# Side-chain swaps in a nanobody against a GYD domain-containing protein

The target is a GYD domain-containing protein from a Verrucomicrobiota bacterium.

Target sequence: MPTFIMLTKIAPSFTRELLTVEELGREIGVRVRAHCPSVKWTAHYAILGPYDFMDIFEAKDQAEASEVALITSTVGGATTETWGGLPYEKFVEVAKDAAKP

Starting nanobody, numbered sequentially along the chain: QVKLEESGGGLVQAGGSLRLSCAASGSSISSYDMGWFRQAPGKEREFVADISPKGDETYYADSVKGRFTIYRDNYKNTVYLQMNSLKPEDTAVYYCNAFGSTTRMEYWGQGTQVTVSS

Structure prediction before any mutation:
């Protein structure tokens, strides 16, 4: 399955109490399981910098990945930026093919 | 880390009842959201029911509301699905699922077949 990297920025007006953060994370997880049953989470980090969280997940296709992002922004009161990821070894194969006459 | 084993499936007439069980081993389920999913032949897996770690919040797919009840016994490390007023469209393989919201780790059982005859 294709891999996606999602960066999440929580709105400035959002309360940062620990229980609220855990509850939002649970709500996102429950909704993703209900609506996006093919999704596999492979990394979940709170991060330093302009974004607050980074998630890496596998999804069936771009439509399913888009639904994960929409659930996250809706439940979390957040904005997201989602990237498609290609394993580096696969990228090298593509680059070698592209260099062929 | 968590192993899930479903049981209680079988053949039942429409209007009948079944209770599915999902026994967990390897680790306690007390910190996991537990769920049931089902997959009919030729269809995608669909959500059926979810129960919070403490058991105080439940959520159901619209197609099963009022007929199915999810509950858990953390002491027995087991989650259940009581299925009443069964319909032929409930025929599917039913899967137990455990989800750790802080780790986002998922575990799935092998599934149990439920067949509802008209």
């Amino acid at each position: 399955m294709p891999t996606f990297i999602m960066l999440t920025k929580i709105a400035p007006s959002f309360t940062r109490e620990l229980l609220t953060v855990e509850e939002l994370g649970r709500e996102i997880g429950v909704r993703v399981r209900a609506h996006c049953p093919s999704v596999k989470w492979t990394a979940h980090y709170a991060i330093l910098g302009p974004y607050d969280f980074m998630d890496i997940f596998e999804a069936k296709d771009q439509a399913e990945a888009s639904e994960v992002a929409l659930i996250t922004s809706t439940v979390g009161g957040a904005t997201t930026e989602t990237w498609g990821g290609l394993p580096y070894e696969k990228f090298v194969e593509v680059a070698k093919d592209a260099a062929k006459p | 880390q968590v192993k899930l084993e479903e049981s209680g499936g079988g053949l039942v007439q429409a209007g009948g009842s079944l209770r599915l069980s999902c026994a967990a081993s390897g680790s306690s389920i007390s910190s996991y959201d537990m769920g049931w999913f089902r997959q009919a032949p030729g269809k995608e897996r669909e959500f059926v029911a979810d129960i919070s770690p403490k058991g105080d919040e439940t959520y159901y797919a619209d197609s099963v509301k009022g007929r199915f009840t999810i509950y858990r016994d953390n002491y027995k490390n087991t989650v259940y699905l009581q299925m009443n007023s069964l319909k032929p469209e409930d025929t599917a393989v039913y899967y137990c699922n455990a989800f750790g919201s802080t780790t986002r780790m998922e575990y799935w059982g092998q599934g149990t077949q439920v067949t509802v005859s008209s």

All structures and binding outcomes here come from computation, not experiment.

1. The first mutant is E57K+R104F. In the starting binder, our initial baseline, E57 in CDR2 forms a salt bridge with target R26 but lies near the like-charged E23. R104 in CDR3 rests against target W41 and H44 and pairs with D55. Applied to the baseline, these swaps are predicted to be binding-neutral, and neither is kept. K57 only grazes the target, while F104 lies against target G25, W41 and H44. Both salt bridges disappear, as does one from binder E106 to target R33, so the ring's packing may be offsetting the lost charge pairs.

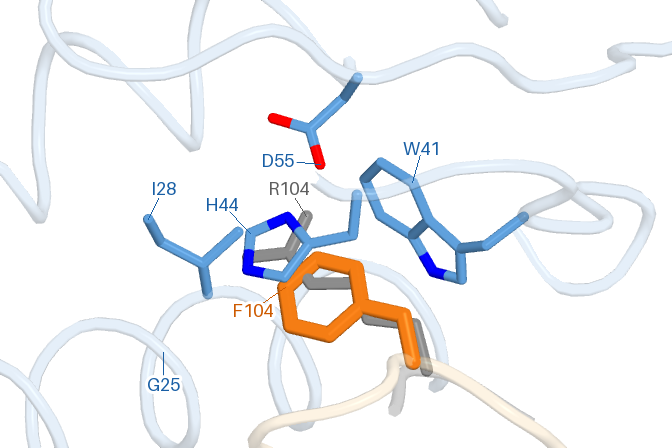
R104F near target G25, W41, H44 and D55, with the old side chain gray, the new one orange and target residues blue. In every panel, a dashed line is a polar contact in that particular model; the text follows the consensus of the predictions, so the two can differ.

2. T102L replaces a CDR3 threonine that only brushes target H44. With T102L in place, predicted binding is stronger than for the baseline, so this mutant takes over that role. The leucine settles against target E22. Although glutamate ends in a charge, its stem is nonpolar, and the longer leucine probably buries some of that surface.

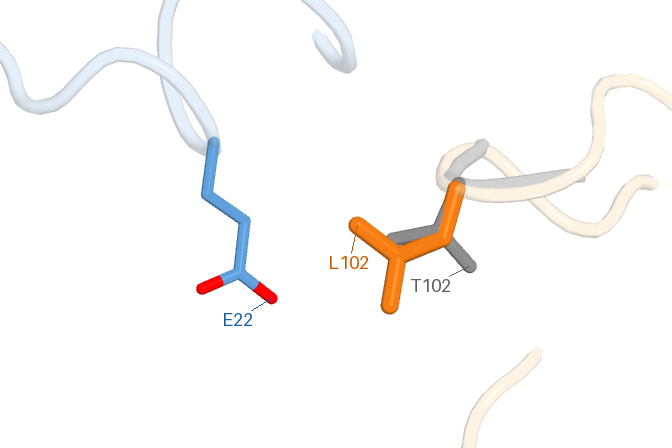
T102L beside target E22.

3. G100L+L102S+R104F+M105R changes much of CDR3. G100 and M105 have no lasting target contact, L102 leans on target E22, and R104 touches target W41, H44 and D55. Modelled binding stays put, and so does the baseline. Positions 100 and 105 remain unengaged, S102 gives up E22, and F104 touches target G25, W41, H44 and D55. Gains and losses may cancel, but we cannot separate them.

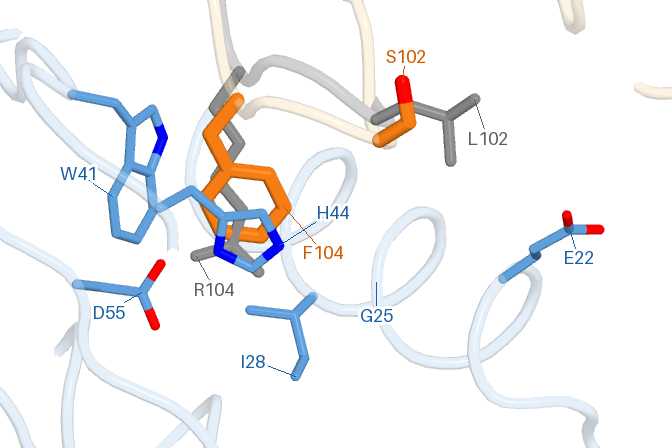
R104F and L102S with target E22, G25, W41, H44 and D55.

4. R104H+E106I replaces two charged CDR3 residues, which form salt bridges with target D55 and R33, respectively. With these swaps applied, binding is predicted to be greatly reduced, and both are dropped. No reliable bound arrangement emerges, so there are no new contacts to read. Removing two charge pairs without adequate replacement is one possible cause.

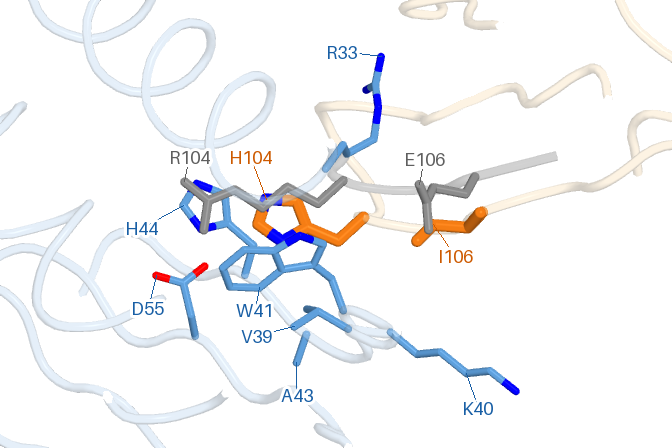
R104H and E106I with target R33, W41, H44 and D55.

5. F99W+R104Y puts large aromatic side chains at two CDR3 positions. F99 lies against target G29, R33 and W41, and R104 against target W41 and H44, with its salt bridge to D55. If this pair is engineered into the binder, the target is expected to find it a tighter partner, and it becomes the baseline. W99 trades target W41 for R26. Y104 keeps W41 and H44, covers target G25 and hydrogen-bonds to its backbone. Glycine leaves a helix backbone exposed, which plausibly suits a flat ring with a polar tip, though this mutant alone cannot apportion credit.

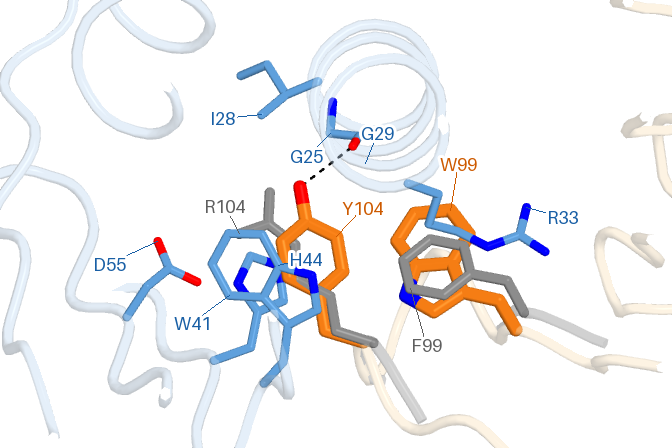
R104Y and F99W with target G25, G29, R33, W41 and H44.

6. Next is S28T+W99F+G100N+E106Q. S28 in CDR1 and G100 make no sustained target contact, W99 touches target R26, G29 and R33, and E106 now only skims target V39 and K40. Predicted affinity rises, and all four swaps carry forward. T28 and N100 stay unengaged, and the restored F99 retains G29 and R33. Q106 rests on target R33 and hydrogen-bonds to the backbone of V39. Glutamine can donate a hydrogen bond where charged glutamate cannot, which may help, but no swap is isolated here.

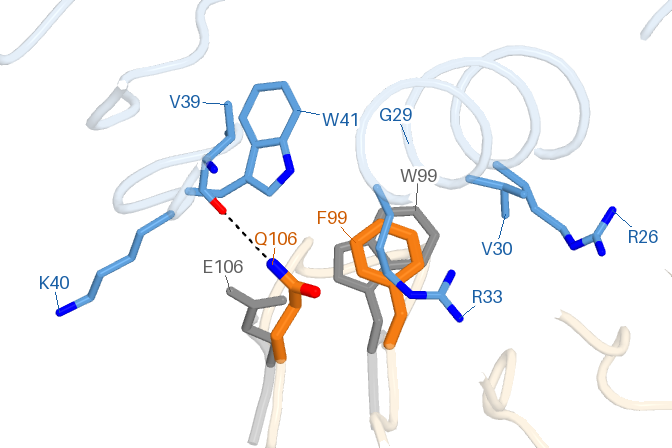
W99F and E106Q with target G29, R33, V39 and K40.

7. Y104R restores the original arginine. The tyrosine it replaces hydrogen-bonds to the backbone at target G25 and G29 and packs against both, as well as W41 and H44. Applied to the baseline, Y104R disfavors binding in the prediction, so tyrosine stays. Arginine keeps W41 and H44 and recovers the D55 salt bridge, but loses both glycines. That charge pair appears to be worth less than tyrosine's hold on the helix.

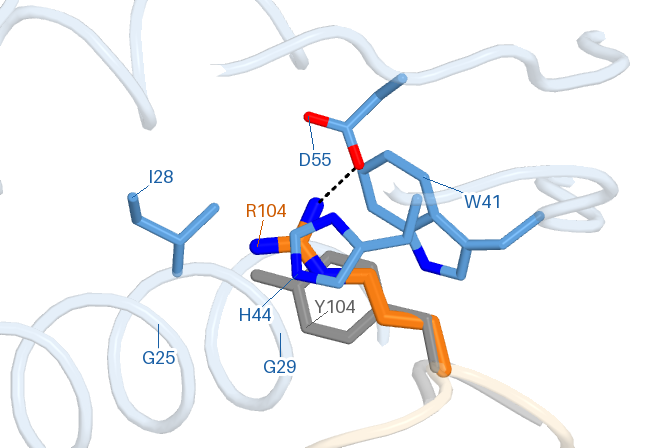
Y104R with target G25, G29, W41, H44 and D55.

8. Y104T puts a small hydroxyl-bearing residue in place of the ring that spans target G25, G29, W41 and H44. With Y104T in place, computed binding is far weaker than for the baseline, and the swap is discarded. Threonine still touches W41 and H44 but neither glycine, and binder Q106 loses its bond to target V39. A hydroxyl on so short a side chain probably cannot reach the helix.

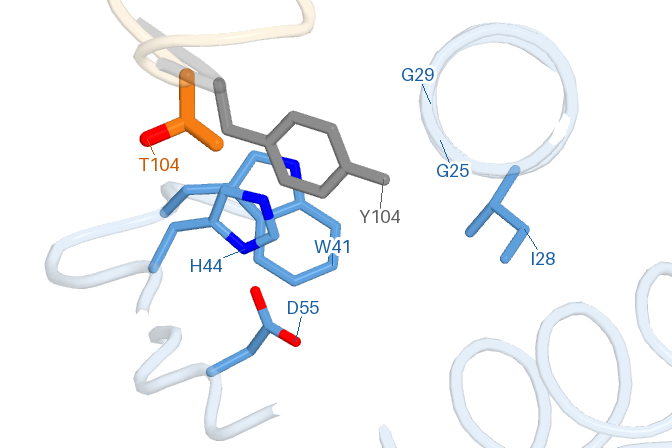
Y104T with target G25, G29, W41 and H44.

9. S31T+Y104R changes a CDR1 serine with no stable target contact, together with the tyrosine bonded to target G25 and G29. Predicted binding goes down, leaving the baseline as it is. T31 finds no partner, R104 again pairs with target D55, and the bond from binder Q106 to target V39 is lost. The result resembles Y104R alone, so S31T offers no evident rescue.

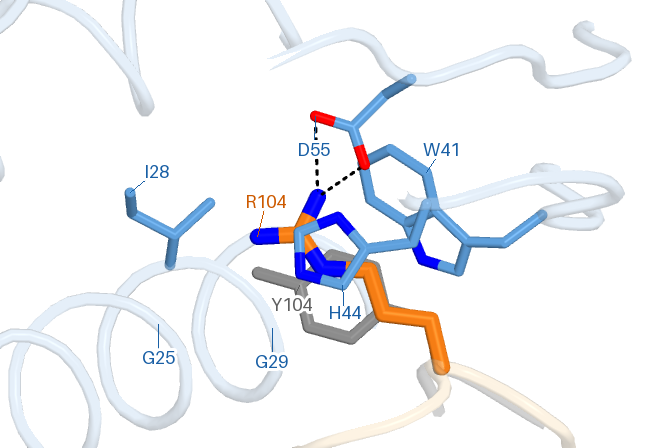
Y104R with target G25, G29, W41, H44 and D55.

10. S101V replaces a small CDR3 residue that sits against target R26. With S101V applied, binding is expected to be reduced, and serine is retained. Valine touches both target E22 and R26, while binder D50 gains a salt bridge to R26 and contact with target V30. These added contacts do not explain the decline. Perhaps a branched, nonpolar group fits poorly between two charged residues.

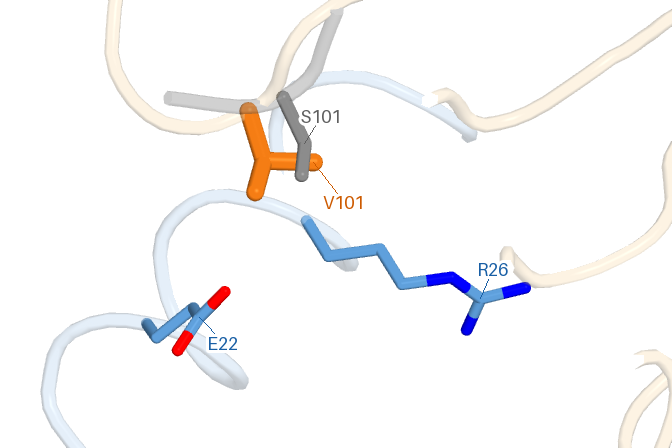
S101V with target E22 and R26.

11. Y104D substitutes a short acid for the tyrosine that lies across target G25, G29, W41 and H44. If it is engineered into the binder, the target is predicted to find it a much looser partner, so it is set aside. Aspartate keeps W41 and H44 but loses the glycines and brings negative charge close to target D55. Binder Q106 also loses its bond to target V39. Repulsion probably compounds the loss of the ring.

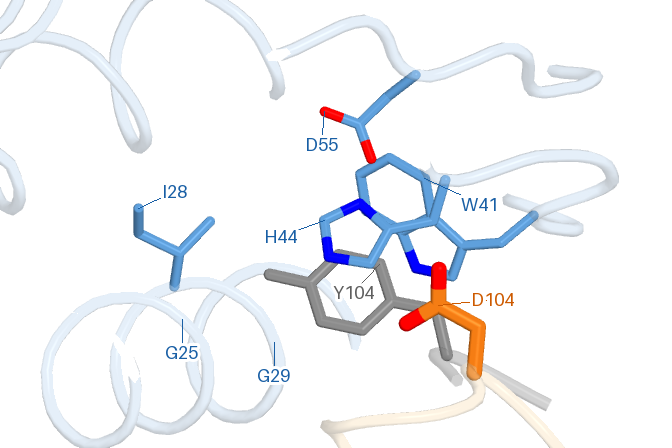
Y104D with target G25, G29, W41, H44 and D55.

12. Y59H changes a CDR2 residue that has no persistent contact with the target. With Y59H, computed affinity rises, giving a new baseline. Histidine makes no lasting contact either. Elsewhere, binder D33 gains a backbone hydrogen bond with target R33, and binder F99 reaches target V30. The effect seems indirect, perhaps a small change in how the nanobody sits.

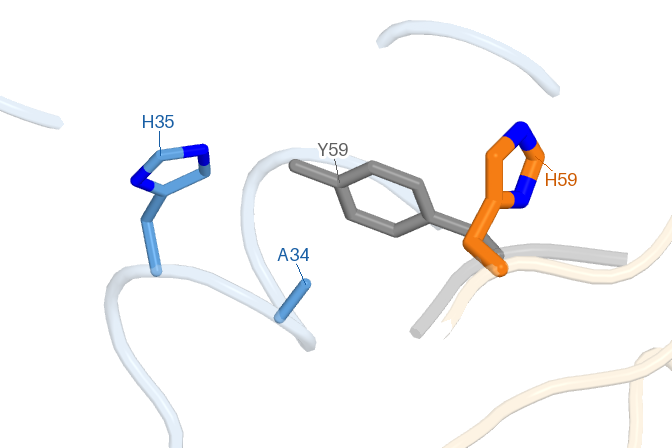
Y59H near target A34 and H35.

13. P53D replaces a CDR2 proline that only grazes target R26. Applied to the baseline, it is predicted to disfavor binding strongly, and proline stays. D53 forms a salt bridge with R26, but binder E57 loses its own. Binder D33 also loses its contact with target V30 and its backbone bond with target R33. The new acid may compete for an arginine that already has partners, and removing proline may loosen the loop.

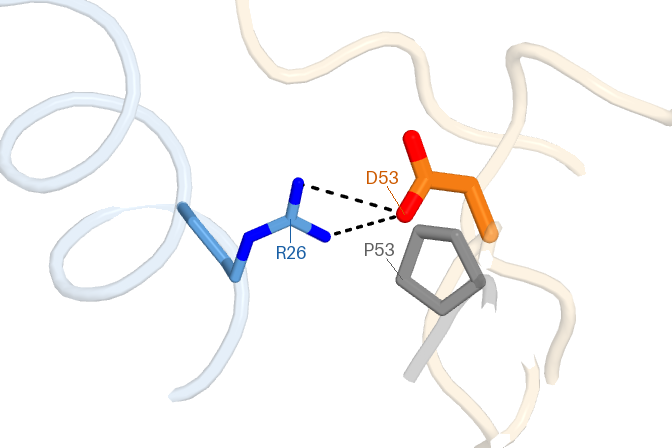
P53D beside target R26.

14. E57K+Y104F alters the glutamate paired with target R26 and the tyrosine bonded to target G25 and G29. With both in place, modelled binding is far weaker than for the baseline, and neither is adopted. K57 puts positive charge near R26. F104 preserves the ring's packing but, lacking a hydroxyl, makes neither backbone bond. Both changes could contribute. The same two residues came out neutral in mutant 1, but there phenylalanine replaced arginine, so it had no tyrosine bonds to lose.

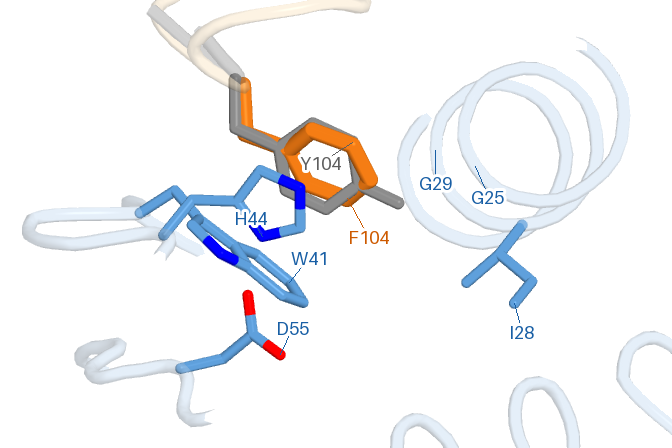
Y104F with target G25, G29, W41 and H44.

15. M34G+G35L+F99Y+Q106H spans CDR1 and CDR3. Binder M34 and G35 only brush target R33, F99 covers target G29, V30 and R33, and Q106 bonds to target V39. Predicted binding goes down sharply, and the baseline stands. The complex cannot be placed with confidence, so contacts offer no explanation. Position 34 usually points into a nanobody's core, and glycine there might destabilize the fold, but any of the four could be responsible.

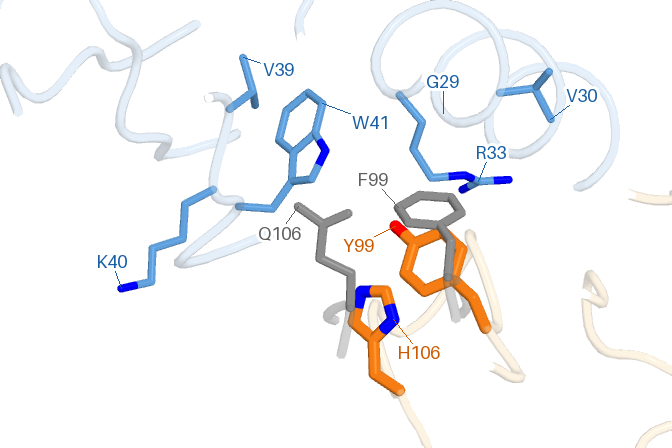
F99Y and Q106H with target G29, V30, R33 and V39.

16. L102F+Y104P changes the leucine resting on target E22 and the tyrosine covering target G25, G29, W41 and H44. With these applied, binding is expected to be greatly reduced, and the pair is dropped. No dependable model of the complex results. Proline removes the aromatic ring and constrains the backbone, making it a plausible cause, although L102F is not tested alone.

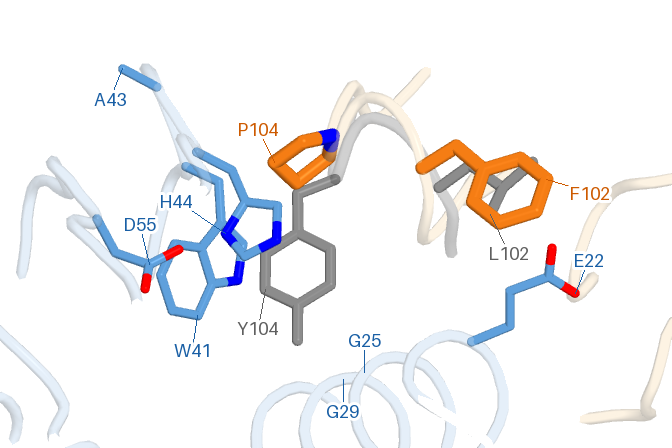
Y104P and L102F with target E22, G25, G29, W41 and H44.

17. L102N+Y104R puts polar side chains in place of the leucine against target E22 and the tyrosine against target G25, G29, W41 and H44. If these are engineered into the binder, the target is predicted to find it a looser partner, so the baseline holds. N102 hydrogen-bonds to E22, and R104 pairs with target D55. Y104R alone also lowers predicted binding, so we can infer only that asparagine's new bond does not make up for it.

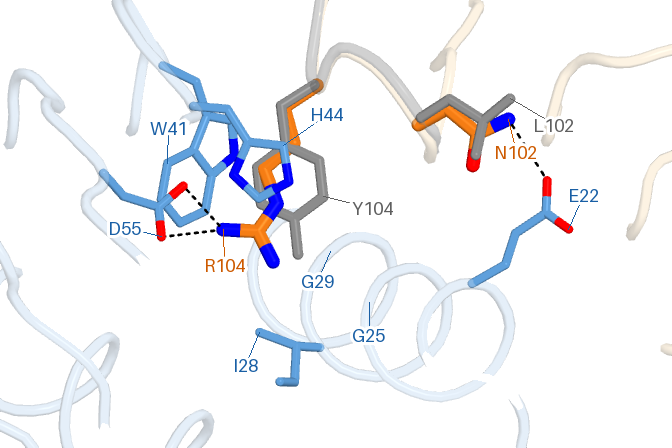
Y104R and L102N with target E22, G25, G29 and D55.

The best design is mutant 12, which carries S28T+Y59H+G100N+T102L+R104Y+E106Q relative to the start. Its interface is modelled with confidence, and its predicted binding is far stronger than the starting nanobody's.

Final sequence: QVKLEESGGGLVQAGGSLRLSCAASGSTISSYDMGWFRQAPGKEREFVADISPKGDETHYADSVKGRFTIYRDNYKNTVYLQMNSLKPEDTAVYYCNAFNSLTYMQYWGQGTQVTVSS

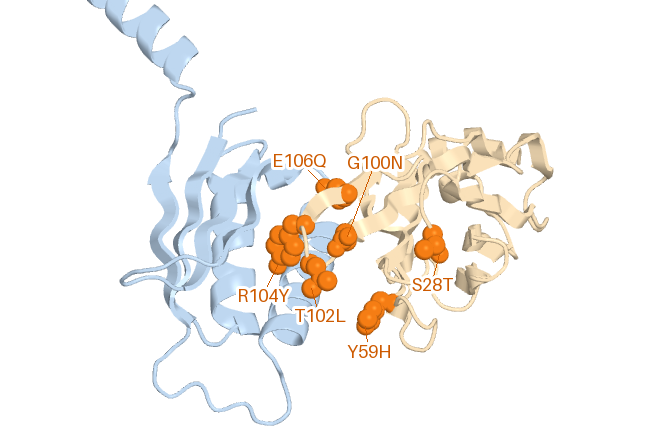
The whole final complex, with the target pale blue, the binder pale orange and side chains that differ from the start as orange spheres.

For this target, the predictions favor tyrosine at binder position 104, where it packs against target W41 and H44 and hydrogen-bonds to the helix backbone at G25 and G29. Around it, they favor leucine at 102 against target E22, a small serine at 101 against R26, and phenylalanine at 99 over G29, V30 and R33. Glutamine at 106 supplies a bond to the backbone of target V39, though its benefit is not isolated. Histidine at 59 appears to help indirectly.

The favored design also gives the target's arginines polar partners: binder D33 and E57 for R26, and binder D50 and N97 for R33. In the framework, F37 rests on target R33 and P37, F47 on target A34, and E44 pairs with target K60. Of these binder positions only 57 is varied, so the rest are supported by the modelled structure alone.

The predictions argue against short or acidic residues at 104, trading its tyrosine for a salt bridge to target D55, valine at 101, and an extra acid at 53. They also suggest caution with positive charge beside target R26. A new contact is favored only if it is worth more than what it displaces.